The chemical problem this site poses is one of mixed surfaces. Exposed strands offer backbone groups that a partner strand can pair with, small nonpolar patches lie between them, and lysines and arginines ring the whole. A binder has to satisfy the backbone, cover the patches and live with the positive charge. The target is a DUF2345 domain-containing protein from Actinomycetota, and the binder is a 67-residue minibinder. Everything said here about structure and binding is computed; none of it has been measured.

Target sequence: MATKAGERLDFDGGVQVIVTKGGEADISASSGGEGLKVGKRYQDEDSGIEVLVTKPGAVTLQCNGKDMALQEPKKTKSAD

Starting binder: GHSGYEVVVVRFNHKGKIYFAIYIFHDGEEYYFVFELDPDNPNELHEVEDEEIIKIAKEVIKEELNQ

A model of the two together, with the target as the first chain:
Amino acid sequence: MATKAGERLDFDGGVQVIVTKGGEADISASSGGEGLKVGKRYQDEDSGIEVLVTKPGAVTLQCNGKDMALQEPKKTKSAD
Amino acid sequence: GHSGYEVVVVRFNHKGKIYFAIYIFHDGEEYYFVFELDPDNPNELHEVEDEEIIKIAKEVIKEELNQ
Repeated sequence: MATKAGERLDFDGGVQVIVTKGGEADISASSGGEGLKVGKRYQDEDSGIEVLVTKPGAVTLQCNGKDMALQEPKKTKSAD
Repeated sequence: GHSGYEVVVVRFNHKGKIYFAIYIFHDGEEYYFVFELDPDNPNELHEVEDEEIIKIAKEVIKEELNQ
């Protein structure tokens, strides 16, 4: 029932993630969607869980049946 | 493992803090991530910006890869 930071989680389709923030929910995966790509991060707002994709796969991750959201990198930097 | 895949995850301590260094090699591309375990919230990792720590993390990864 709990997801712990620092844990390596494996899913069907050869997908693997590292938990960067834990929370009180399990992560599940369903086939389909745009897929997970290495280096991308996903989060669940309700549980606070965040993961980093270390092995890609054509799956979508869920917490409590809700798709985990892709974290978008922020880039607004001016020249130094 | 698989051809073109390598994943290294190393936990290390520095000056009383716990860090995680992550290296991924996939399809000819290299990825590095360095996190600090939150000392007040041990279920959270925060991305490291300190250049000294990043340098140490890369050295730790390099040593692990050479084994």

In the starting model, binder Leu45 pairs backbone to backbone with target Thr20, and Asn43 does the same with Gly22 while its side chain hydrogen-bonds to the backbone of Thr3 and Ala5. Binder Glu47 forms a salt bridge with target Arg41. Binder Ile22, Ile24 and Phe33 cover a nonpolar stretch that includes target Ile18, Val38 and Leu52. This design is the first template. Each candidate carries one or more swaps on the current template, and replaces it only if predicted to bind better.

The first candidate swaps lysine 62 to arginine, on the binder's helix, where the lysine has no steady contact with the target. In the lysine 62 to arginine variant, predicted recognition of the target is about equal to that of the template, which stays in place. Arg62 also finds no steady contact. Near the target's Lys55, Val7 takes over a contact from Tyr5, a small shift. The likely reason for the flat result is that the swap keeps the positive charge and sits away from the interface.

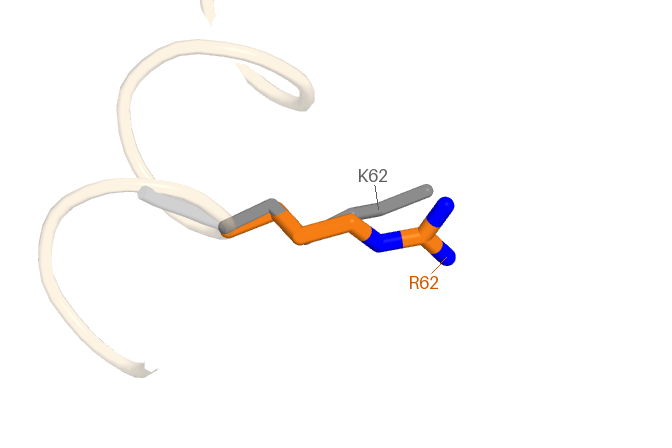
Close-up of lysine 62 to arginine, with the old side chain in gray and the new one in orange; no target residue, which would be blue, is close enough to be drawn. Throughout, dashed lines are the polar contacts of just the one model drawn; some don't hold up in repeat predictions, and the text doesn't count them.

Two neighboring swaps come next: glutamate 44 to glutamine and leucine 45 to valine. Glu44 lies against target Lys21, and Leu45 covers Thr20 as well as pairing with its backbone. Note: the double swap is expected to weaken the complex with the target, so the template is kept. The model no longer places either residue reliably against the target. Valine's smaller side chain may cover Thr20 less well, but the pair cannot be separated here.

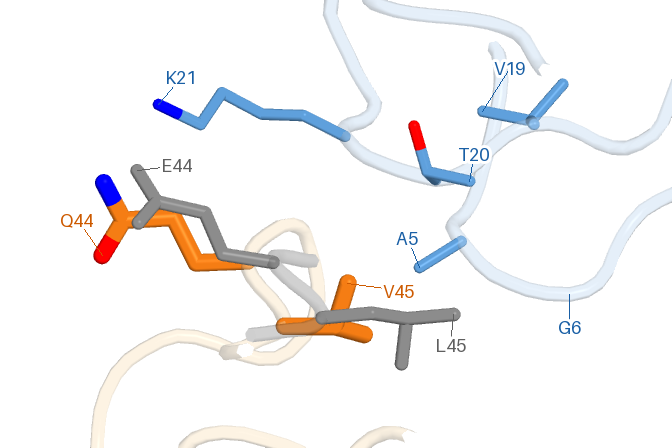
Close-up of leucine 45 to valine and glutamate 44 to glutamine, with target residues including Thr20 and Lys21.

Another candidate combines phenylalanine 20 to serine with asparagine 43 to serine. Phe20, on strand 2, rests on target Gly6; Asn43 holds the backbone of Thr3, Ala5 and Gly22. This variant shows poorer predicted binding, and the template remains. Neither serine has a dependable modelled position at the interface. One swap removes an aromatic surface and the other shortens a polar side chain, and either loss could contribute.

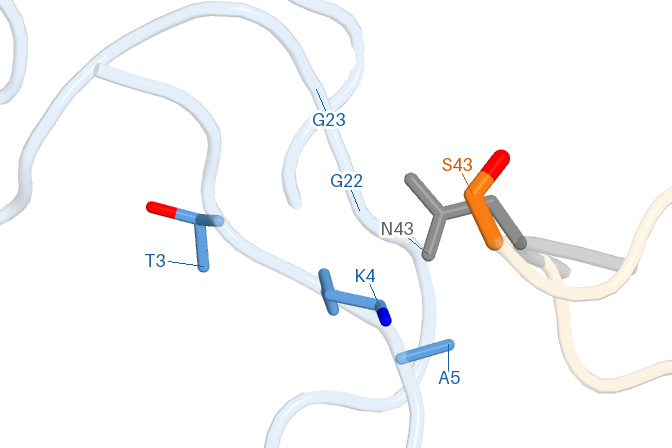
Close-up of asparagine 43 to serine, with target residues including Thr3, Ala5 and Gly22.

Glutamate 44 to valine tests the Lys21 neighbor alone. The glutamate's contact with that lysine pairs opposite charges. In the glutamate 44 to valine variant, recognition of the target is predicted to be about equal to that of the template, which is unchanged. Val44 still lies against Lys21, now without a charge, and Val7 gains contact with Lys55, while Asn43 loses its side-chain hydrogen bonds to Thr3 and Ala5. The negative charge at 44 therefore seems dispensable, perhaps because nonpolar contact with the lysine's long chain can stand in for it.

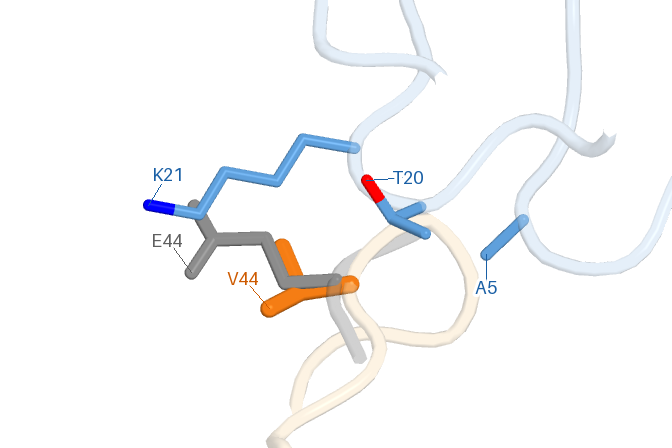
Close-up of glutamate 44 to valine, with target residues Ala5, Thr20 and Lys21.

Valine 7 to aspartate places a charge on strand 1, where the valine covers target Thr54. Note: valine 7 to aspartate is expected to leave the complex with the target about as strong as before, so the swap is not carried forward. Asp7 forms a salt bridge with target Arg8, and Tyr5 moves onto Thr54. The new charge pairing plausibly offsets the lost nonpolar contact.

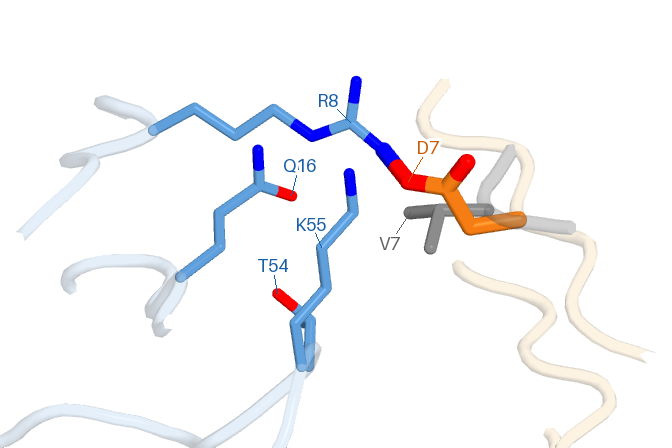
Close-up of valine 7 to aspartate, with target residues including Arg8 and Thr54.

Three swaps arrive together: phenylalanine 20 to histidine, phenylalanine 35 to isoleucine and leucine 45 to histidine. In the template, Phe20 meets Gly6, while Phe35 and Leu45 both cover Thr20. The triple variant shows poorer predicted binding, leaving the template as it was. None of the three new residues is modelled with confidence at the interface. Together they remove nonpolar surface and add polarity, a likely cause, though no single swap can be blamed.

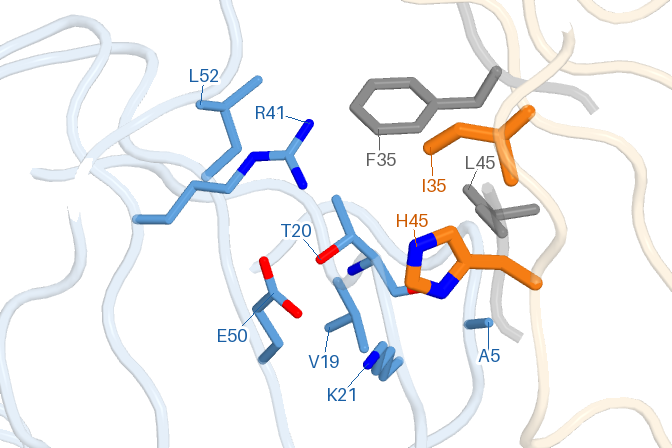
Close-up of leucine 45 to histidine and phenylalanine 35 to isoleucine, with target residues including Thr20, Arg41 and Leu52.

Leucine 45 to alanine isolates the strand 4 position that covers Thr20 and pairs with its backbone. In the leucine 45 to alanine variant, predicted recognition of the target is poorer than in the template, which is retained. The model gives Ala45 no trustworthy placement. Since alanine is also nonpolar, the likely fault is size: too little side chain remains to cover Thr20.

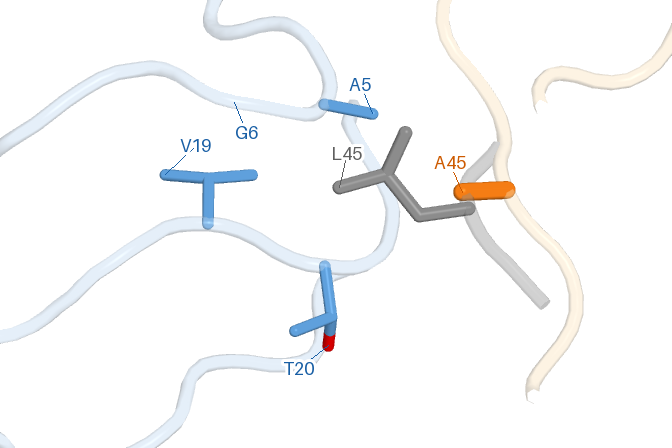
Close-up of leucine 45 to alanine, with target residues including Ala5, Gly6 and Thr20.

Two strand 3 swaps follow, tyrosine 31 to serine and phenylalanine 33 to methionine. Tyr31 lies on target Val38, and Phe33 on Gly39 and Leu52. Note: this pair of swaps is expected to weaken the complex with the target, and the template stands. Neither new residue settles into a reliable modelled contact. Both swaps remove an aromatic ring from the nonpolar patch, which may be the common cause.

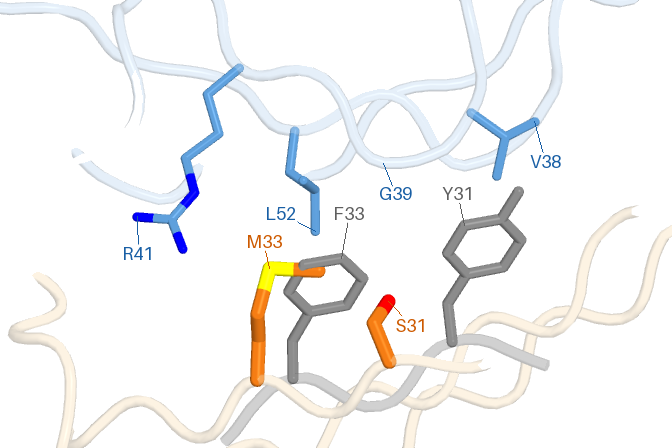
Close-up of phenylalanine 33 to methionine and tyrosine 31 to serine, with target residues Val38, Gly39, Arg41 and Leu52.

The next candidate joins histidine 26 to tryptophan with glutamate 44 to lysine. His26 covers target Val38, and Glu44 again faces Lys21. This variant shows roughly unchanged predicted binding, so neither swap is kept. Trp26 reaches Pro56 as well as Val38, but Lys44 makes only slight contact with Ala5 and Thr20, and Asn43 loses its side-chain hydrogen bonds. A gain from the larger aromatic may be cancelled by these losses; the contacts alone cannot settle it.

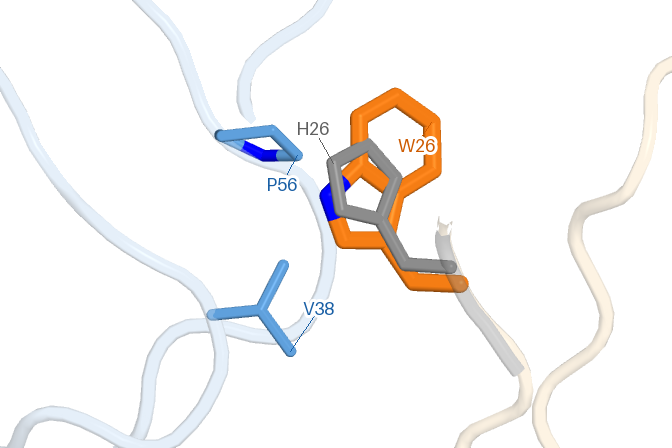
Close-up of histidine 26 to tryptophan, with target residues Val38 and Pro56.

Tyrosine 5 to valine changes a loop residue that rests on target Lys55. In the tyrosine 5 to valine variant, predicted recognition of the target is improved over the template, and Val5 is carried forward. Val5 keeps the contact with Lys55, and Val7 now shares it. A smaller nonpolar side chain may simply fit better here, since the same Val7 contact appeared in earlier candidates without any predicted gain.

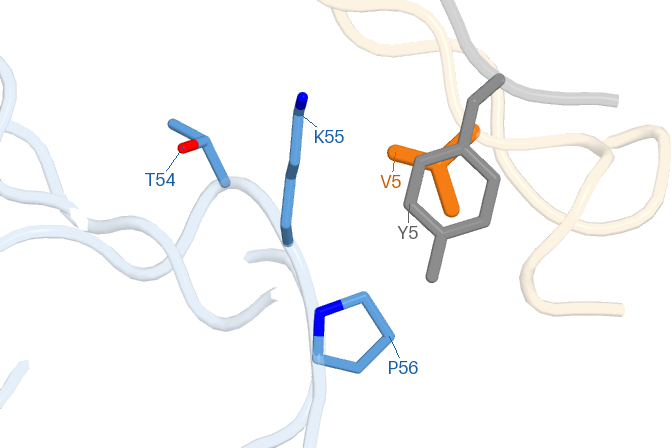
Close-up of tyrosine 5 to valine, with target residues Thr54, Lys55 and Pro56.

On this new template, isoleucine 24 to alanine is paired with phenylalanine 35 to glycine. Ile24 covers target Val38 and Thr54; Phe35 covers Thr20, Arg41 and Leu52. Note: the two swaps together are expected to weaken the complex with the target, and the template keeps both original residues. Ala24 retains only Thr54, and Gly35 has no steady contact. Val9 also leaves Arg8, and Asn43 loses its hydrogen bond to Ala5. Lost nonpolar surface is the probable reason, shared between the swaps in unknown proportion.

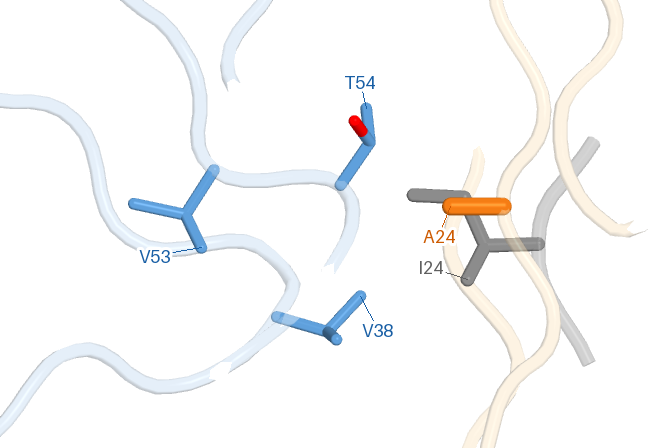
Close-up of isoleucine 24 to alanine, with target residues Val38, Val53 and Thr54.

Valine 7 to leucine enlarges the side chain that covers Thr54 and Lys55. The valine 7 to leucine variant shows poorer predicted binding, so Val7 stays. Leu7 touches Arg8 and Thr54 but gives up Lys55. Both residues are nonpolar, so the extra bulk is the likelier problem.

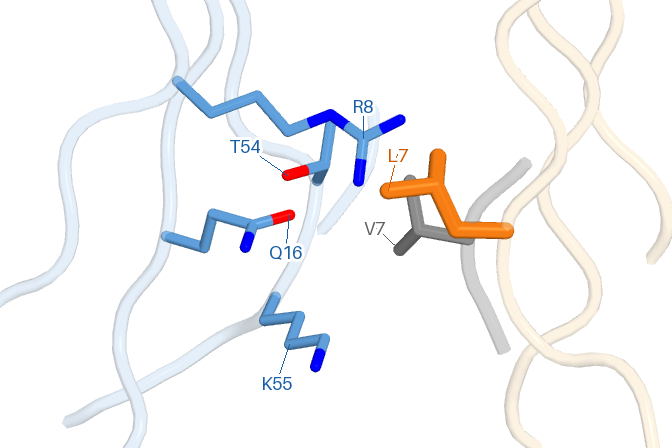
Close-up of valine 7 to leucine, with target residues Arg8, Gln16, Thr54 and Lys55.

Phenylalanine 20 to tryptophan is tried with glutamate 49 to tyrosine. In the template, Phe20 only grazes Gly6, and Glu49, in a loop, only grazes Lys77. In this double variant, predicted recognition of the target is improved over the template, and both swaps are carried forward. Trp20 sits more firmly on Gly6, while Tyr49 makes no steady contact. The larger aromatic surface of tryptophan is a plausible source of the gain, but the contribution of Tyr49 is not isolated.

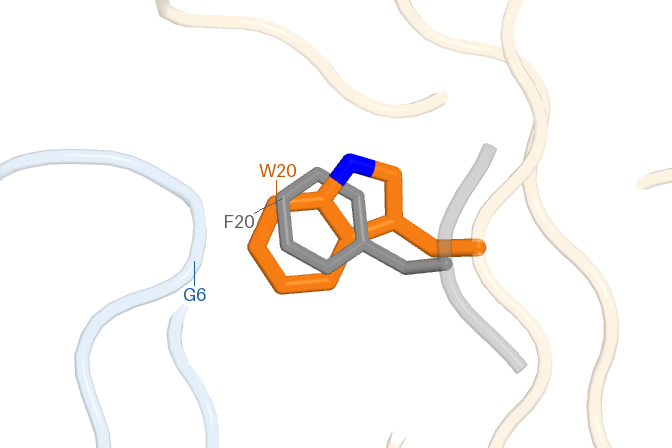
Close-up of phenylalanine 20 to tryptophan, with target residue Gly6.

Lysine 15 to arginine and isoleucine 53 to glutamate both fall where the template has no steady contact, one in a loop and the other on the helix. Note: this pair is expected to leave the complex with the target nearly unchanged, and neither swap is adopted. The new residues stay clear of the target too, although Val9 gains contact with Ile18. Distance from the interface probably explains the small effect.

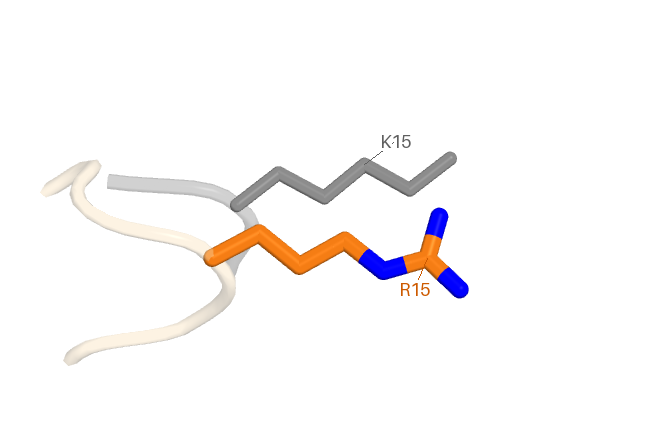
Close-up of lysine 15 to arginine, with no target residue close enough to be drawn.

Phenylalanine 33 to tyrosine adds one hydroxyl group to a ring that covers target Gly39, Arg41 and Leu52. The phenylalanine 33 to tyrosine variant shows far poorer predicted binding, and the template keeps its phenylalanine. Tyr33 holds on to Leu52 but loses Gly39 and Arg41. The likely reason is that the added polar group is poorly suited to this largely nonpolar spot.

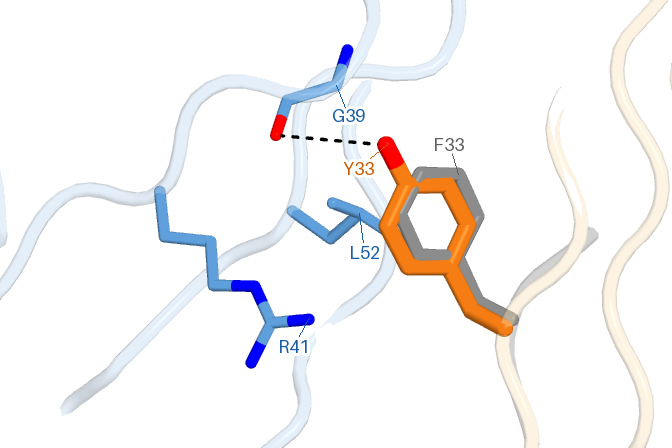
Close-up of phenylalanine 33 to tyrosine, with target residues Gly39, Arg41 and Leu52.

Valine 7 to threonine is combined with phenylalanine 33 to tryptophan. Val7 covers Thr54 and Lys55, and Phe33 has the contacts just described. In this double variant, recognition of the target is predicted to be poorer than in the template, which does not change. Thr7 only skims Gln16, Thr54 and Lys55, and Trp33 keeps Gly39 and Leu52 without Arg41. Added polarity at 7 and added bulk at 33 are both possible causes.

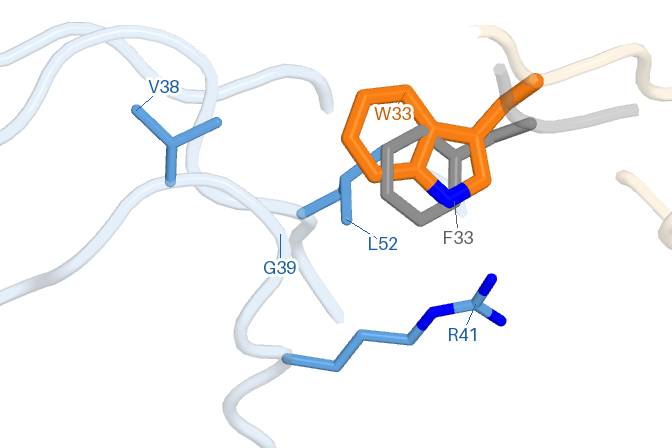
Close-up of phenylalanine 33 to tryptophan, with target residues Val38, Gly39, Arg41 and Leu52.

Three swaps are made at once: valine 5 to asparagine, isoleucine 22 to valine and glutamate 47 to aspartate. Val5 rests on Lys55, Ile22 on Ile18, and Glu47 bridges to Arg41. Note: the triple swap is expected to strengthen the complex with the target, and all three changes enter the template. Asp47 preserves the salt bridge, Asn5 has no steady contact, and Val22 touches Ile18 and Thr54 only lightly. Elsewhere, Val9 gains Ile18 and Phe35 gains Arg41. Those gains may outweigh the contacts given up, but no one swap can claim the credit.

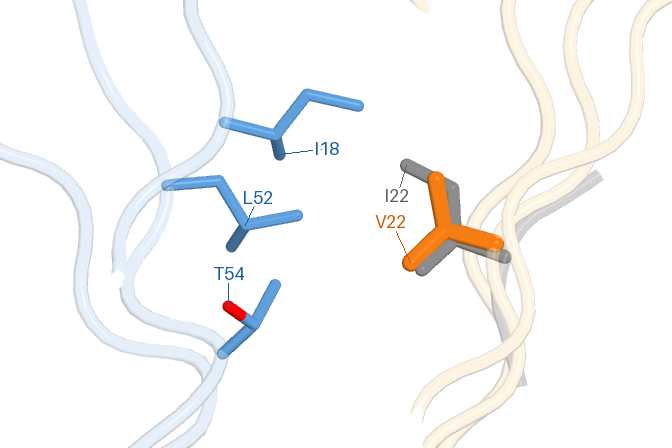
Close-up of isoleucine 22 to valine, with target residues Ile18, Leu52 and Thr54.

Three helix swaps, alanine 57 to glycine, lysine 62 to arginine and leucine 65 to methionine, involve residues without steady target contacts. The triple variant shows poorer predicted binding, and the template is left alone. The new residues make no steady contacts either, so the interface does not explain the drop. Lysine 62 to arginine was nearly neutral by itself on the starting design; glycine's tendency to loosen helices is one possible cause.

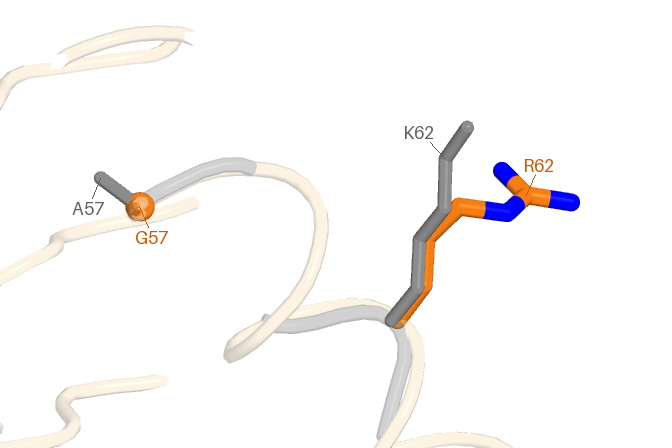
Close-up of alanine 57 to glycine and lysine 62 to arginine, with no target residue close enough to be drawn.

The overall best is therefore the template carrying Asn5, Trp20, Val22, Asp47 and Tyr49, predicted to bind far better than the starting design.

Best design: GHSGNEVVVVRFNHKGKIYWAVYIFHDGEEYYFVFELDPDNPNELHDVYDEEIIKIAKEVIKEELNQ

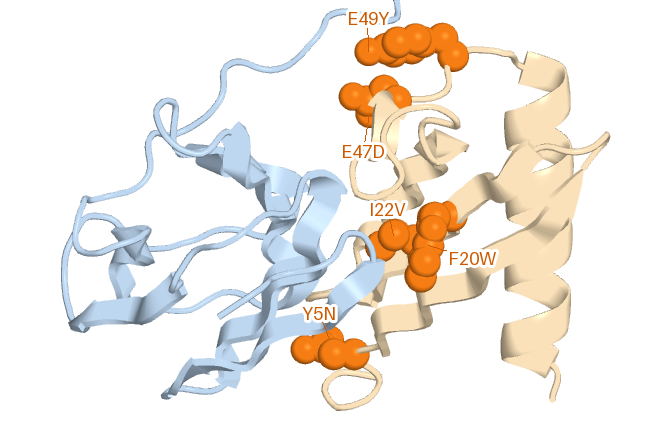
The whole final complex, with the target in pale blue, the binder in pale orange and the side chains that differ from the start as orange spheres.

For this target, the predictions favor a binder that pairs with the exposed strand and covers the nonpolar patch beside it. Position 45 wants leucine: alanine alone is predicted to be worse, and valine and histidine fare no better in combinations. Position 33 wants phenylalanine, with tyrosine the clearest swap to avoid. Aromatic residues at 31 and 35 and a branched nonpolar one at 24 look worth keeping, though their replacements were tested only in groups. Position 20 appears to favor a large aromatic, with the same caution.

Asparagine at 43 suits the backbone of Thr3, Ala5 and Gly22, and an acid at 47 suits Arg41; aspartate keeps that bridge in the best design. Position 7 favors compact valine over leucine, while aspartate is tolerated in the starting design, where it can pair with Arg8. Positions 5 and 44 are more forgiving: tyrosine is not needed at 5, and 44 does not depend on its negative charge. Helix swaps far from the target still deserve care, since a group of them is predicted to cost binding without altering a single steady contact of their own.